# Substitutions in a nanobody designed against a YafQ family toxin

The target, a bacterial YafQ family toxin from a type II toxin-antitoxin system: MNLVYTSQFKKDYKRVRRQGKNDCLLAAVVKRLLSGERLPEQYRDHRLKGCWKGRRECHITANWLLVYCIRGDDLILERTGTHSELFQE

The starting binder, a nanobody of 125 residues: EVQLVESGGGLVQPGGSLRLSCAASGVSFSVITTGWFRQAPGKGREFVATHIEIFSSGRTNYADSVKGRFTISRDNAGNSVYLQMNSLRAEDTAVYYCLFSPRYSSSYGERYGYWGQGTQVTVSS

The predicted pose of the binder on its target:
């Protein structure tokens, strides 16, 4: 499976790095997704609805989200950050 | 357009050293896997070394025949990959190819991606 970053994900990633978040936690989730594994229940992985339809969301930590989709053989990372950073404002 | 430019090959005596370089340009994808493969005359392309990196998380692996003698490394910008080859032997004689790939594999030896044109390494007395 190929790993693809959107332009917005790259911006979000720079922000989470500036906030001092541990990107090893993000890498662990992404490695599982790239391997085709189902995420363990603790990540609360689920489909998004509305304008986000076709995308999925999981929780890297309680307040740190990853928004992604899988299209063909591509894992596309679309957004990362807190719920308010991604959905509010 | 992706372009990979390899350098550093040549003729060297047994026990000698060479450092191969591979510089990439035009890469628009996330480079997850970089590596080196080699092909001796009459043989298939053989895995030598790989570096797999997702964000700040990286790991390397080597073919058993080169462990302890070869070292793969990647620059901080991720646009170049290197192979330091020490204690060279006649059996290391081959065309060496670099690989840049967006693909992740749980096994080392990913072959999908972009390849250089190859650089000849000859180890001879």
């Amino acid at each position: 499976m190929n790993l693809v970053y959107t332009s917005q994900f790259k911006k979000d990633y720079k922000r989470v790095r500036r906030q001092g978040k541990n990107d090893c936690l993000l890498a662990a989730v992404v490695k599982r997704l790239l391997s085709g594994e189902r995420l363990p229940e603790q990540y609360r992985d689920h489909r998004l609805k509305g304008c986000w339809k076709g995308r999925r969301e999981c929780h890297i930590t309680a307040n740190w989200l990853l928004v992604y989709c899988i299209r063909g053989d591509d894992l596309i990372l679309e957004r990362t950050g807190t719920h308010s950073e991604l959905f509010q404002e | 357009e992706v372009q990979l430019v390899e350098s550093g090959g040549g003729l060297v005596q047994p026990g000698g050293s060479l450092r191969l370089s591979c510089a990439a340009s035009g890469v628009s994808f996330s480079v997850i896997t970089t590596g080196w493969f080699r092909q001796a005359p009459g043989k298939g392309r053989e895995f030598v070394a790989t570096h797999i990196e997702i964000f700040s998380s990286g790991r390397t692996n080597y073919a058993d025949s080169v462990k302890g003698r070869f070292t793969i490394s990647r620059d901080n910008a991720g646009n170049s990959v290197y192979l330091q080859m020490n204690s060279l032997r006649a059996e290391d004689t081959a065309v060496y190819y670099c690989l840049f790939s967006p693909r992740y594999s749980s096994s080392y030896g990913e072959r999908y991606g972009y390849w250089g044109q190859g650089t000849q390494v000859t180890v001879s007395s």

Numbering is sequential along each chain, with no antibody scheme. The site combined the target's N-terminal residues, M1 to Y5, with a largely hydrophobic helical surface including F9, Y13, L26, A27, V30 and L34, alongside charged D23 and K31.

At the start, the binder's CDR2 laid I54 and F55 on the helical surface, while S56 and S57 hydrogen bonded to target D23 and K31. In CDR1, S30 and I32 touched target Y5 and L3. CDR3 ran along the target's N terminus, with P102 and Y104 pairing backbones with target L3 and M1, and R103 forming a salt bridge to target D73.

All structures and outcomes here were computed, with a structure prediction model rather than an assay deciding each result. Every step altered the working design, the best binder so far, and was compared with it.

## 1. Positions 54, 57 and 102

The first step changed I to W at position 54, S to Y at position 57 and P to L at position 102, and predicted affinity fell sharply. The variant could not be placed reliably on the target. Binder I54 had rested on target A27, V30 and K31, S57 had bonded to K31, and P102 had lain along N2 and L3. All three replacements were bulkier, so crowding is plausible, but none can be blamed individually.

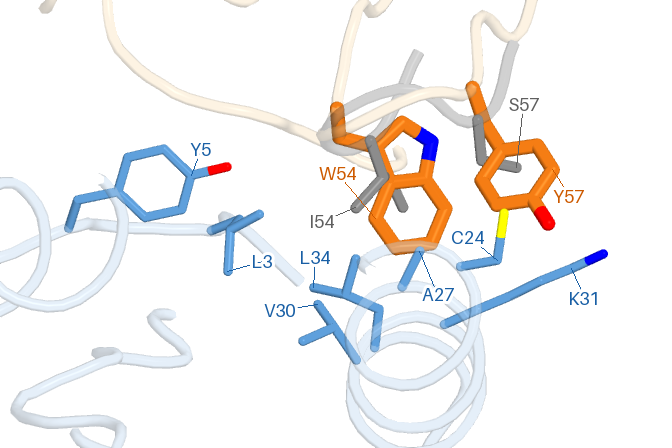
I to W at position 54 and S to Y at position 57 near target A27, V30 and K31, with old side chains gray, new ones orange and target residues blue. These views use one predicted model apiece and draw its polar contacts as dashes; the text follows the consensus of the predictions, so the two can differ.

## 2. Position 52

With I to S at position 52, predicted affinity rose. Neither side chain at this CDR2 position kept steady contact with the target, but the surrounding interface shifted. Binder I32 reached target Y5, I54 reached target L3, and R103 gained a hydrogen bond to target N2, while Y104 lost its backbone bond to target M1. The effect was presumably indirect, perhaps because a smaller residue let the loop settle differently. This became the working design.

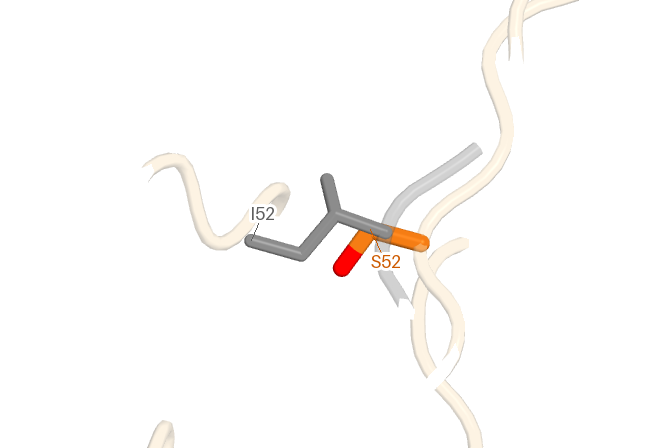
I to S at position 52, with no target residue near enough to draw.

## 3. Positions 32, 54 and 55

Combining I to V at position 32, I to F at position 54 and F to Q at position 55 brought a large fall in predicted affinity. No dependable complex emerged. The original residues had covered much of the target's hydrophobic surface, from L3 and Y5 across to V30. Glutamine would put a polar amide among nonpolar groups, which is usually costly, though the other substitutions may have contributed.

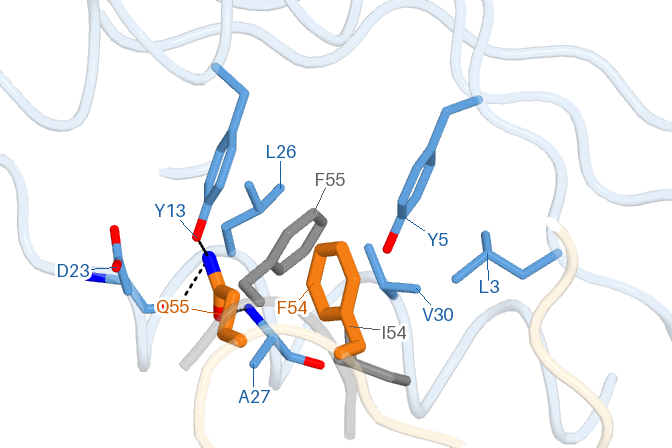
F to Q at position 55 and I to F at position 54, with target L3, Y5, Y13, L26 and V30.

## 4. Position 103

Predicted affinity fell with R to K at position 103. Lysine still touched target N2, but arginine's hydrogen bond to it and salt bridge to target D73 were gone. The shorter side chain kept the charge without the broad guanidinium group, which may have made these partners harder to hold in this setting.

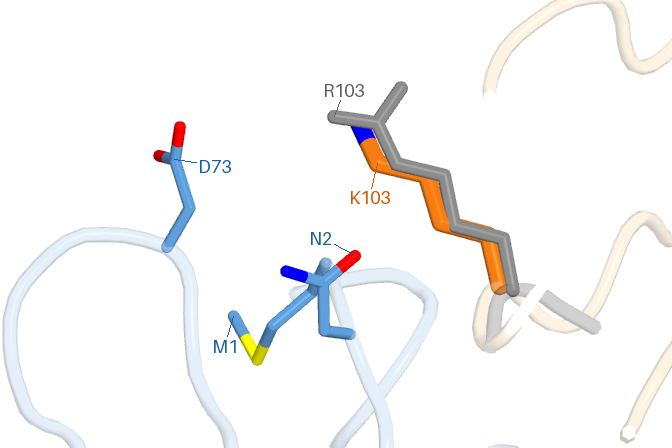
R to K at position 103, beside target M1, N2 and D73.

## 5. Positions 55 and 103

When F to I at position 55 accompanied R to K at position 103, predicted affinity fell steeply. Binder I55 gained a backbone hydrogen bond to target Y5 but lacked phenylalanine's contacts with D23 and V30. Binder I54 traded target A27 for L34, and P102 and Y104 slipped off target N2 and K31, respectively. K103 lacked the hydrogen bond to target N2 but this time held the salt bridge to D73, so that bridge was evidently not enough to offset the losses.

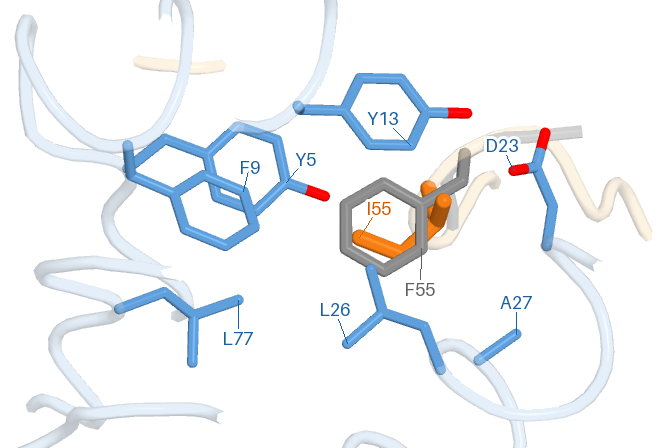
F to I at position 55, among target Y5, F9, Y13, L26 and A27.

## 6. Positions 30, 57 and 104

This step introduced S to F at position 30, S to F at position 57 and Y to W at position 104. Predicted affinity fell a long way, and the binder's placement became uncertain. S30 had sat against target Y5, while S57 and Y104 both met target K31. Phenylalanine cannot reproduce the hydroxyl bond at 57, and the larger rings may not have fitted, but these possibilities were not separated.

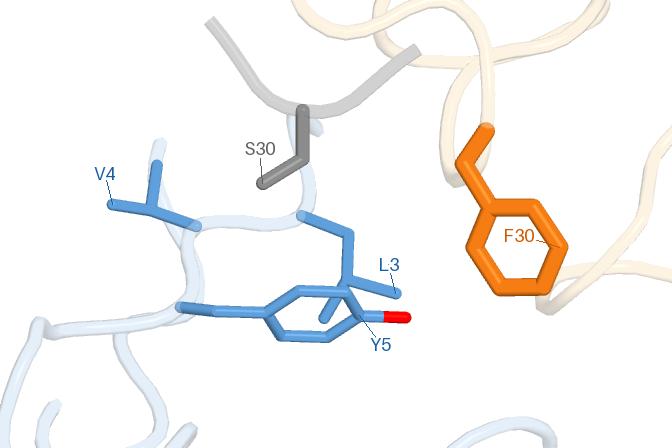
S to F at position 30, laid onto the earlier design's pose beside target L3, V4 and Y5.

## 7. Position 55

On its own, F to I at position 55 made predicted affinity fall. Isoleucine kept the contacts with target Y5, F9, Y13, L26, A27 and V30, lost D23, and added the backbone bond to Y5. Binder I54 gained target L34, but S30 left target Y5 and R103 lost its bond to target N2. The hydrophobic patch thus accommodated an aliphatic residue, and the cost may have lain in the neighbouring contacts.

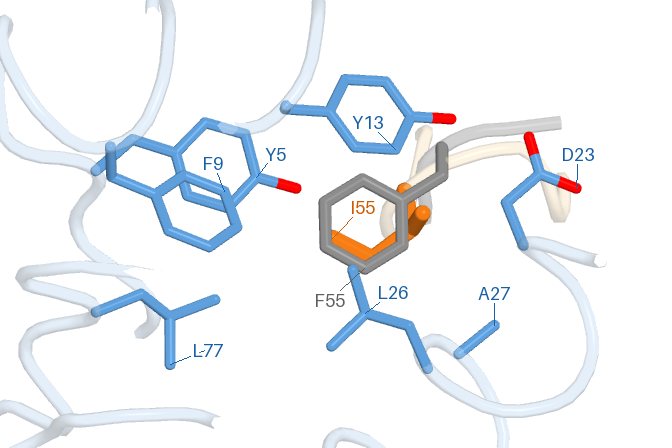
F to I at position 55, facing target Y5, F9, Y13, D23 and L26.

## 8. Position 103

A large fall in predicted affinity followed R to F at position 103. The model found no convincing arrangement of the two proteins. Arginine had engaged target N2 and D73, and a phenyl ring offers neither charge nor a hydrogen bond donor. This polar edge of the site probably suits a flexible, polar side chain better.

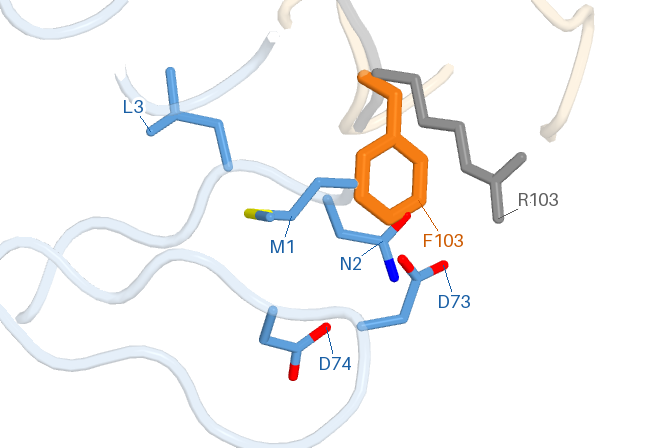
R to F at position 103, laid onto the earlier design's pose near target M1, N2, D73 and D74.

## 9. Positions 30 and 55

The pair S to N at position 30 and F to Y at position 55 sent predicted affinity down sharply. There was no trustworthy complex to inspect. Both original residues had touched target Y5. Tyrosine might push a hydroxyl into the hydrophobic patch around target F9 and L26, or asparagine might crowd the strand.

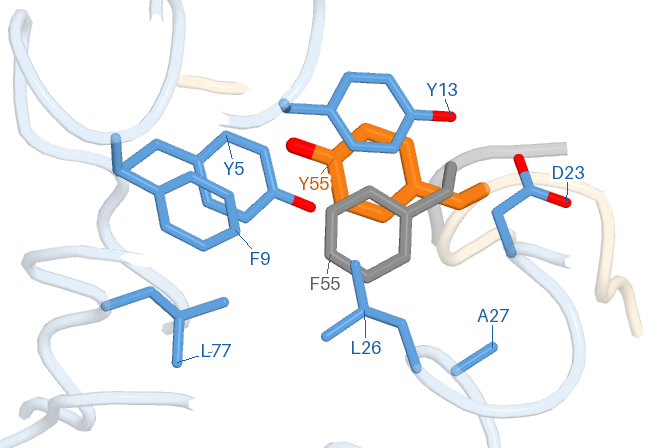
F to Y at position 55, with target Y5, F9, Y13, L26 and L77.

## 10. Positions 55 and 102

Predicted affinity held about level with F to I at position 55 and P to S at position 102. Binder I55 again made the backbone bond to target Y5, though it missed V30. S102 preserved the backbone pairing with target L3 and added a hydrogen bond to N2. Binder I54 exchanged target A27 and K31 for L34, and Y104 also left K31. Since isoleucine alone had been unfavorable, serine appeared to compensate for it. The working design stayed unchanged.

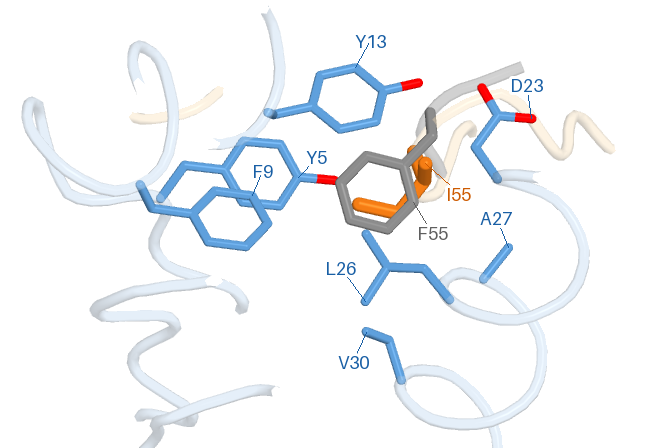
F to I at position 55, near target Y5, F9, Y13, D23 and V30.

## 11. Positions 102 and 112

Next came P to S at position 102 with Y to D at position 112, both in CDR3, and predicted affinity rose. Serine again hydrogen bonded to target N2, which proline's side chain cannot do, and kept the backbone pairing with L3. Binder R103 lost its own bond to N2 but gained contact with target M1. Y112 had only grazed target N2, and D112 made no lasting contact. The serine bond is an appealing explanation, although an indirect contribution from aspartate cannot be excluded. Both substitutions were carried forward.

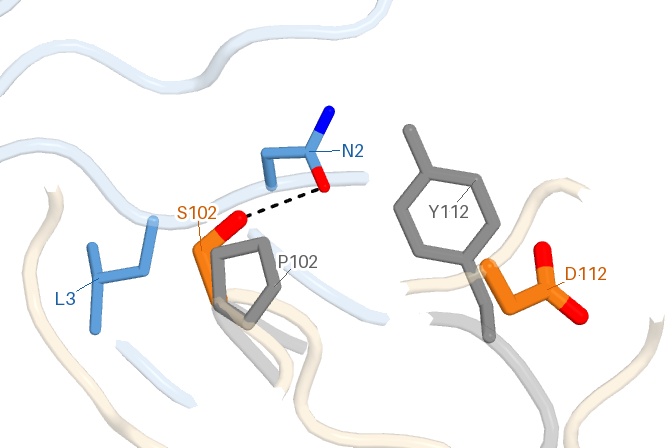
P to S at position 102 and Y to D at position 112, with target N2 and L3.

## 12. Positions 55, 103 and 105

Together, F to I at position 55, R to K at position 103 and S to G at position 105 made predicted affinity rise. Several hydrogen bonds involving backbone atoms appeared: binder I55 to target Y5, S30 to the backbone of target Y5, K103 to target N2, and Y104 to target M1. The salt bridge to target D73 disappeared, I54 traded target A27 for L34, and Y104 left target K31. Position 105 had no steady contact before or after.

The substitutions at 55 and 103 had done badly together in step 5, but now had S102, D112 and G105 alongside them. Glycine's flexibility may have helped CDR3 follow the target strand, though its role was not isolated. All three entered the working design.

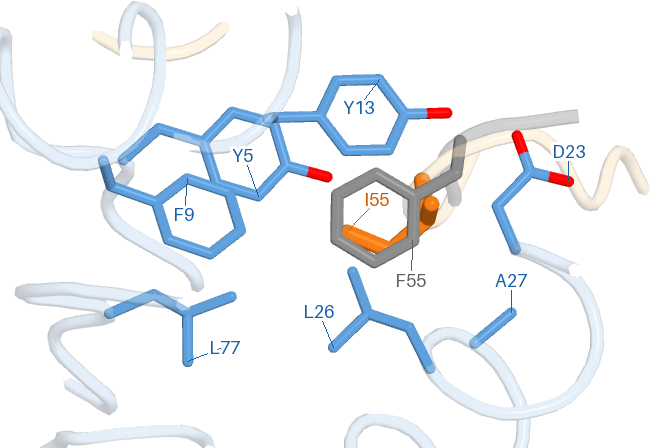
F to I at position 55, surrounded by target Y5, F9, Y13, L26 and A27.

## 13. Positions 32 and 55

Predicted affinity fell after I to V at position 32 and I to L at position 55. The shorter V32 held target L3 but no longer reached Y5, and L55 kept isoleucine's contacts except target V30. Binder S56 gained a hydrogen bond to target Y13, while S30 and K103 lost theirs to the target strand. Small changes in hydrophobic shape seem to have loosened nearby polar contacts, and either substitution could have been responsible.

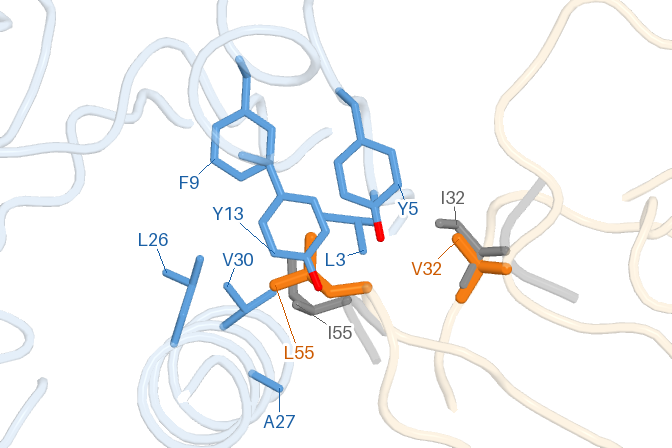
I to L at position 55 and I to V at position 32, with target L3, Y5, F9 and V30.

## 14. Position 30

The single substitution S to A at position 30 produced a steep fall in predicted affinity. Alanine still touched target Y5 but had no hydroxyl to bond to its backbone. Binder K103 also lost its backbone bond to target N2. The size of the fall suggests that the serine helped hold the binder in register along the strand.

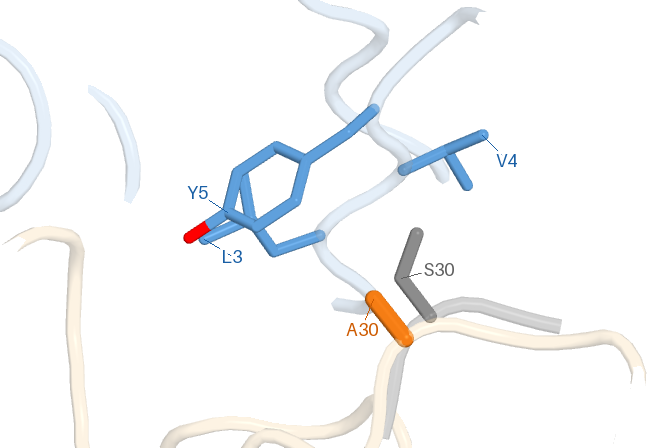
S to A at position 30, next to target L3, V4 and Y5.

## 15. Positions 32, 54 and 56

With I to V at position 32, I to L at position 54 and S to P at position 56, predicted affinity fell heavily. The prediction gave no reliable binding geometry. Binder I32 had covered target L3 and Y5, and I54 had spanned L3, V30, K31 and L34. Proline would remove the S56 hydroxyl that bonded to target D23 and constrain CDR2, making it one suspect alongside the altered hydrophobic shapes.

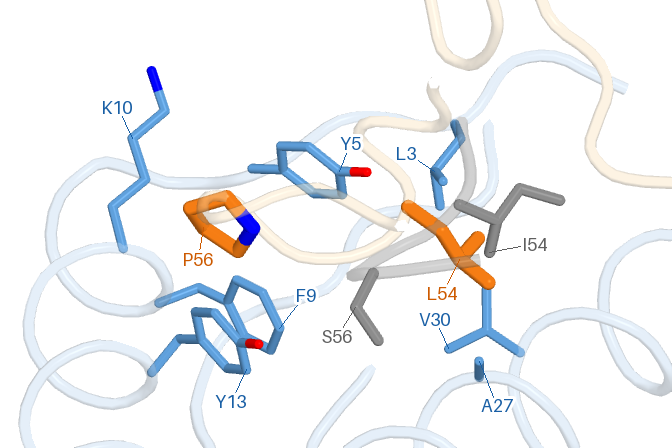
I to L at position 54 and S to P at position 56, with target L3, Y5, Y13, A27 and V30.

## 16. Position 102

After S to Y at position 102, predicted affinity fell sharply. The binder no longer docked with any certainty. Tyrosine retains a hydroxyl, but at the far end of a large ring. Since proline and serine had both allowed backbone pairing with target L3, there was probably room here only for a compact residue.

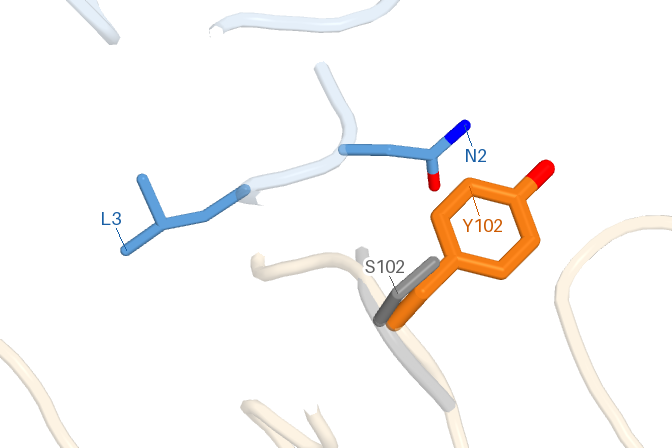
S to Y at position 102, laid onto the earlier design's pose beside target N2 and L3.

## 17. Position 53

Changing E to R at position 53 left predicted affinity essentially unchanged. Both side chains at this CDR2 position only brushed target Y5, which probably explains why reversing the charge mattered so little. The substitution was not kept.

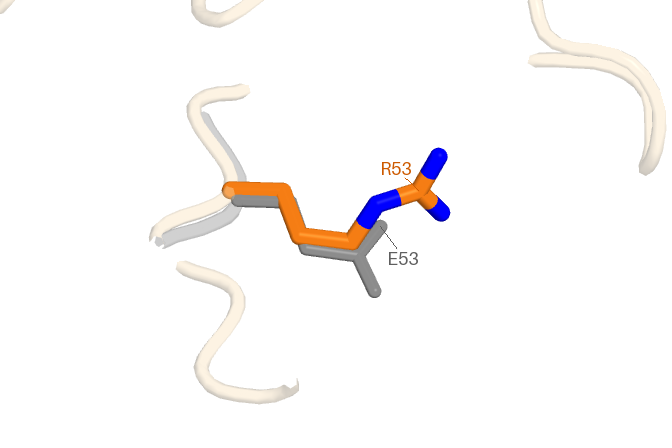
E to R at position 53, with no target residue close enough to show.

## The resulting design

The best binder came from step 12: EVQLVESGGGLVQPGGSLRLSCAASGVSFSVITTGWFRQAPGKGREFVATHSEIISSGRTNYADSVKGRFTISRDNAGNSVYLQMNSLRAEDTAVYYCLFSSKYGSSYGERDGYWGQGTQVTVSS

It carried serine at 52 and 102, isoleucine at 55, lysine at 103, glycine at 105 and aspartate at 112. Its predicted affinity was far above that of the starting design, and the modelled interface was moderately confident.

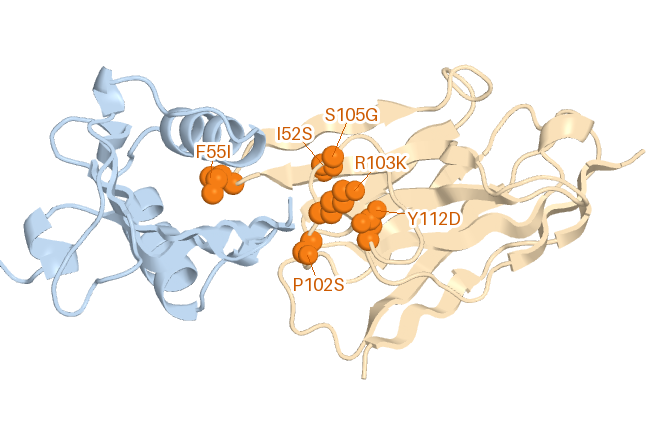
The whole final complex, with the target pale blue, the binder pale orange and side chains that differ from the start as orange spheres.

## What this target wants from a binder

The predictions favored hydrophobic cover of the helical surface together with hydrogen bonds along the N-terminal strand. Binder positions 32, 54 and 55 supplied the cover, with isoleucine at each in the best design. Phenylalanine also served at 55, and the preference between the two depended on the CDR3 sequence.

Along the strand, the predictions favored serine at 30 to bond to the target's Y5 backbone, a compact residue such as serine at 102, and arginine or lysine at 103, again depending on context. Backbone bonds from binder 102 to 104 lined up with target M1 to L3, and the salt bridge to target D73 was dispensable. Binder S56 and S57 bonded to target D23 and K31, though neither was changed alone. Away from direct contact, serine was preferred to isoleucine at 52.

The clearest things to avoid were aromatic rings at 102 or 103 and loss of the hydroxyl at 30. Larger residues at 54 and 57, polar groups at 55 and proline at 56 also appeared in poorly predicted binders, but only alongside other substitutions.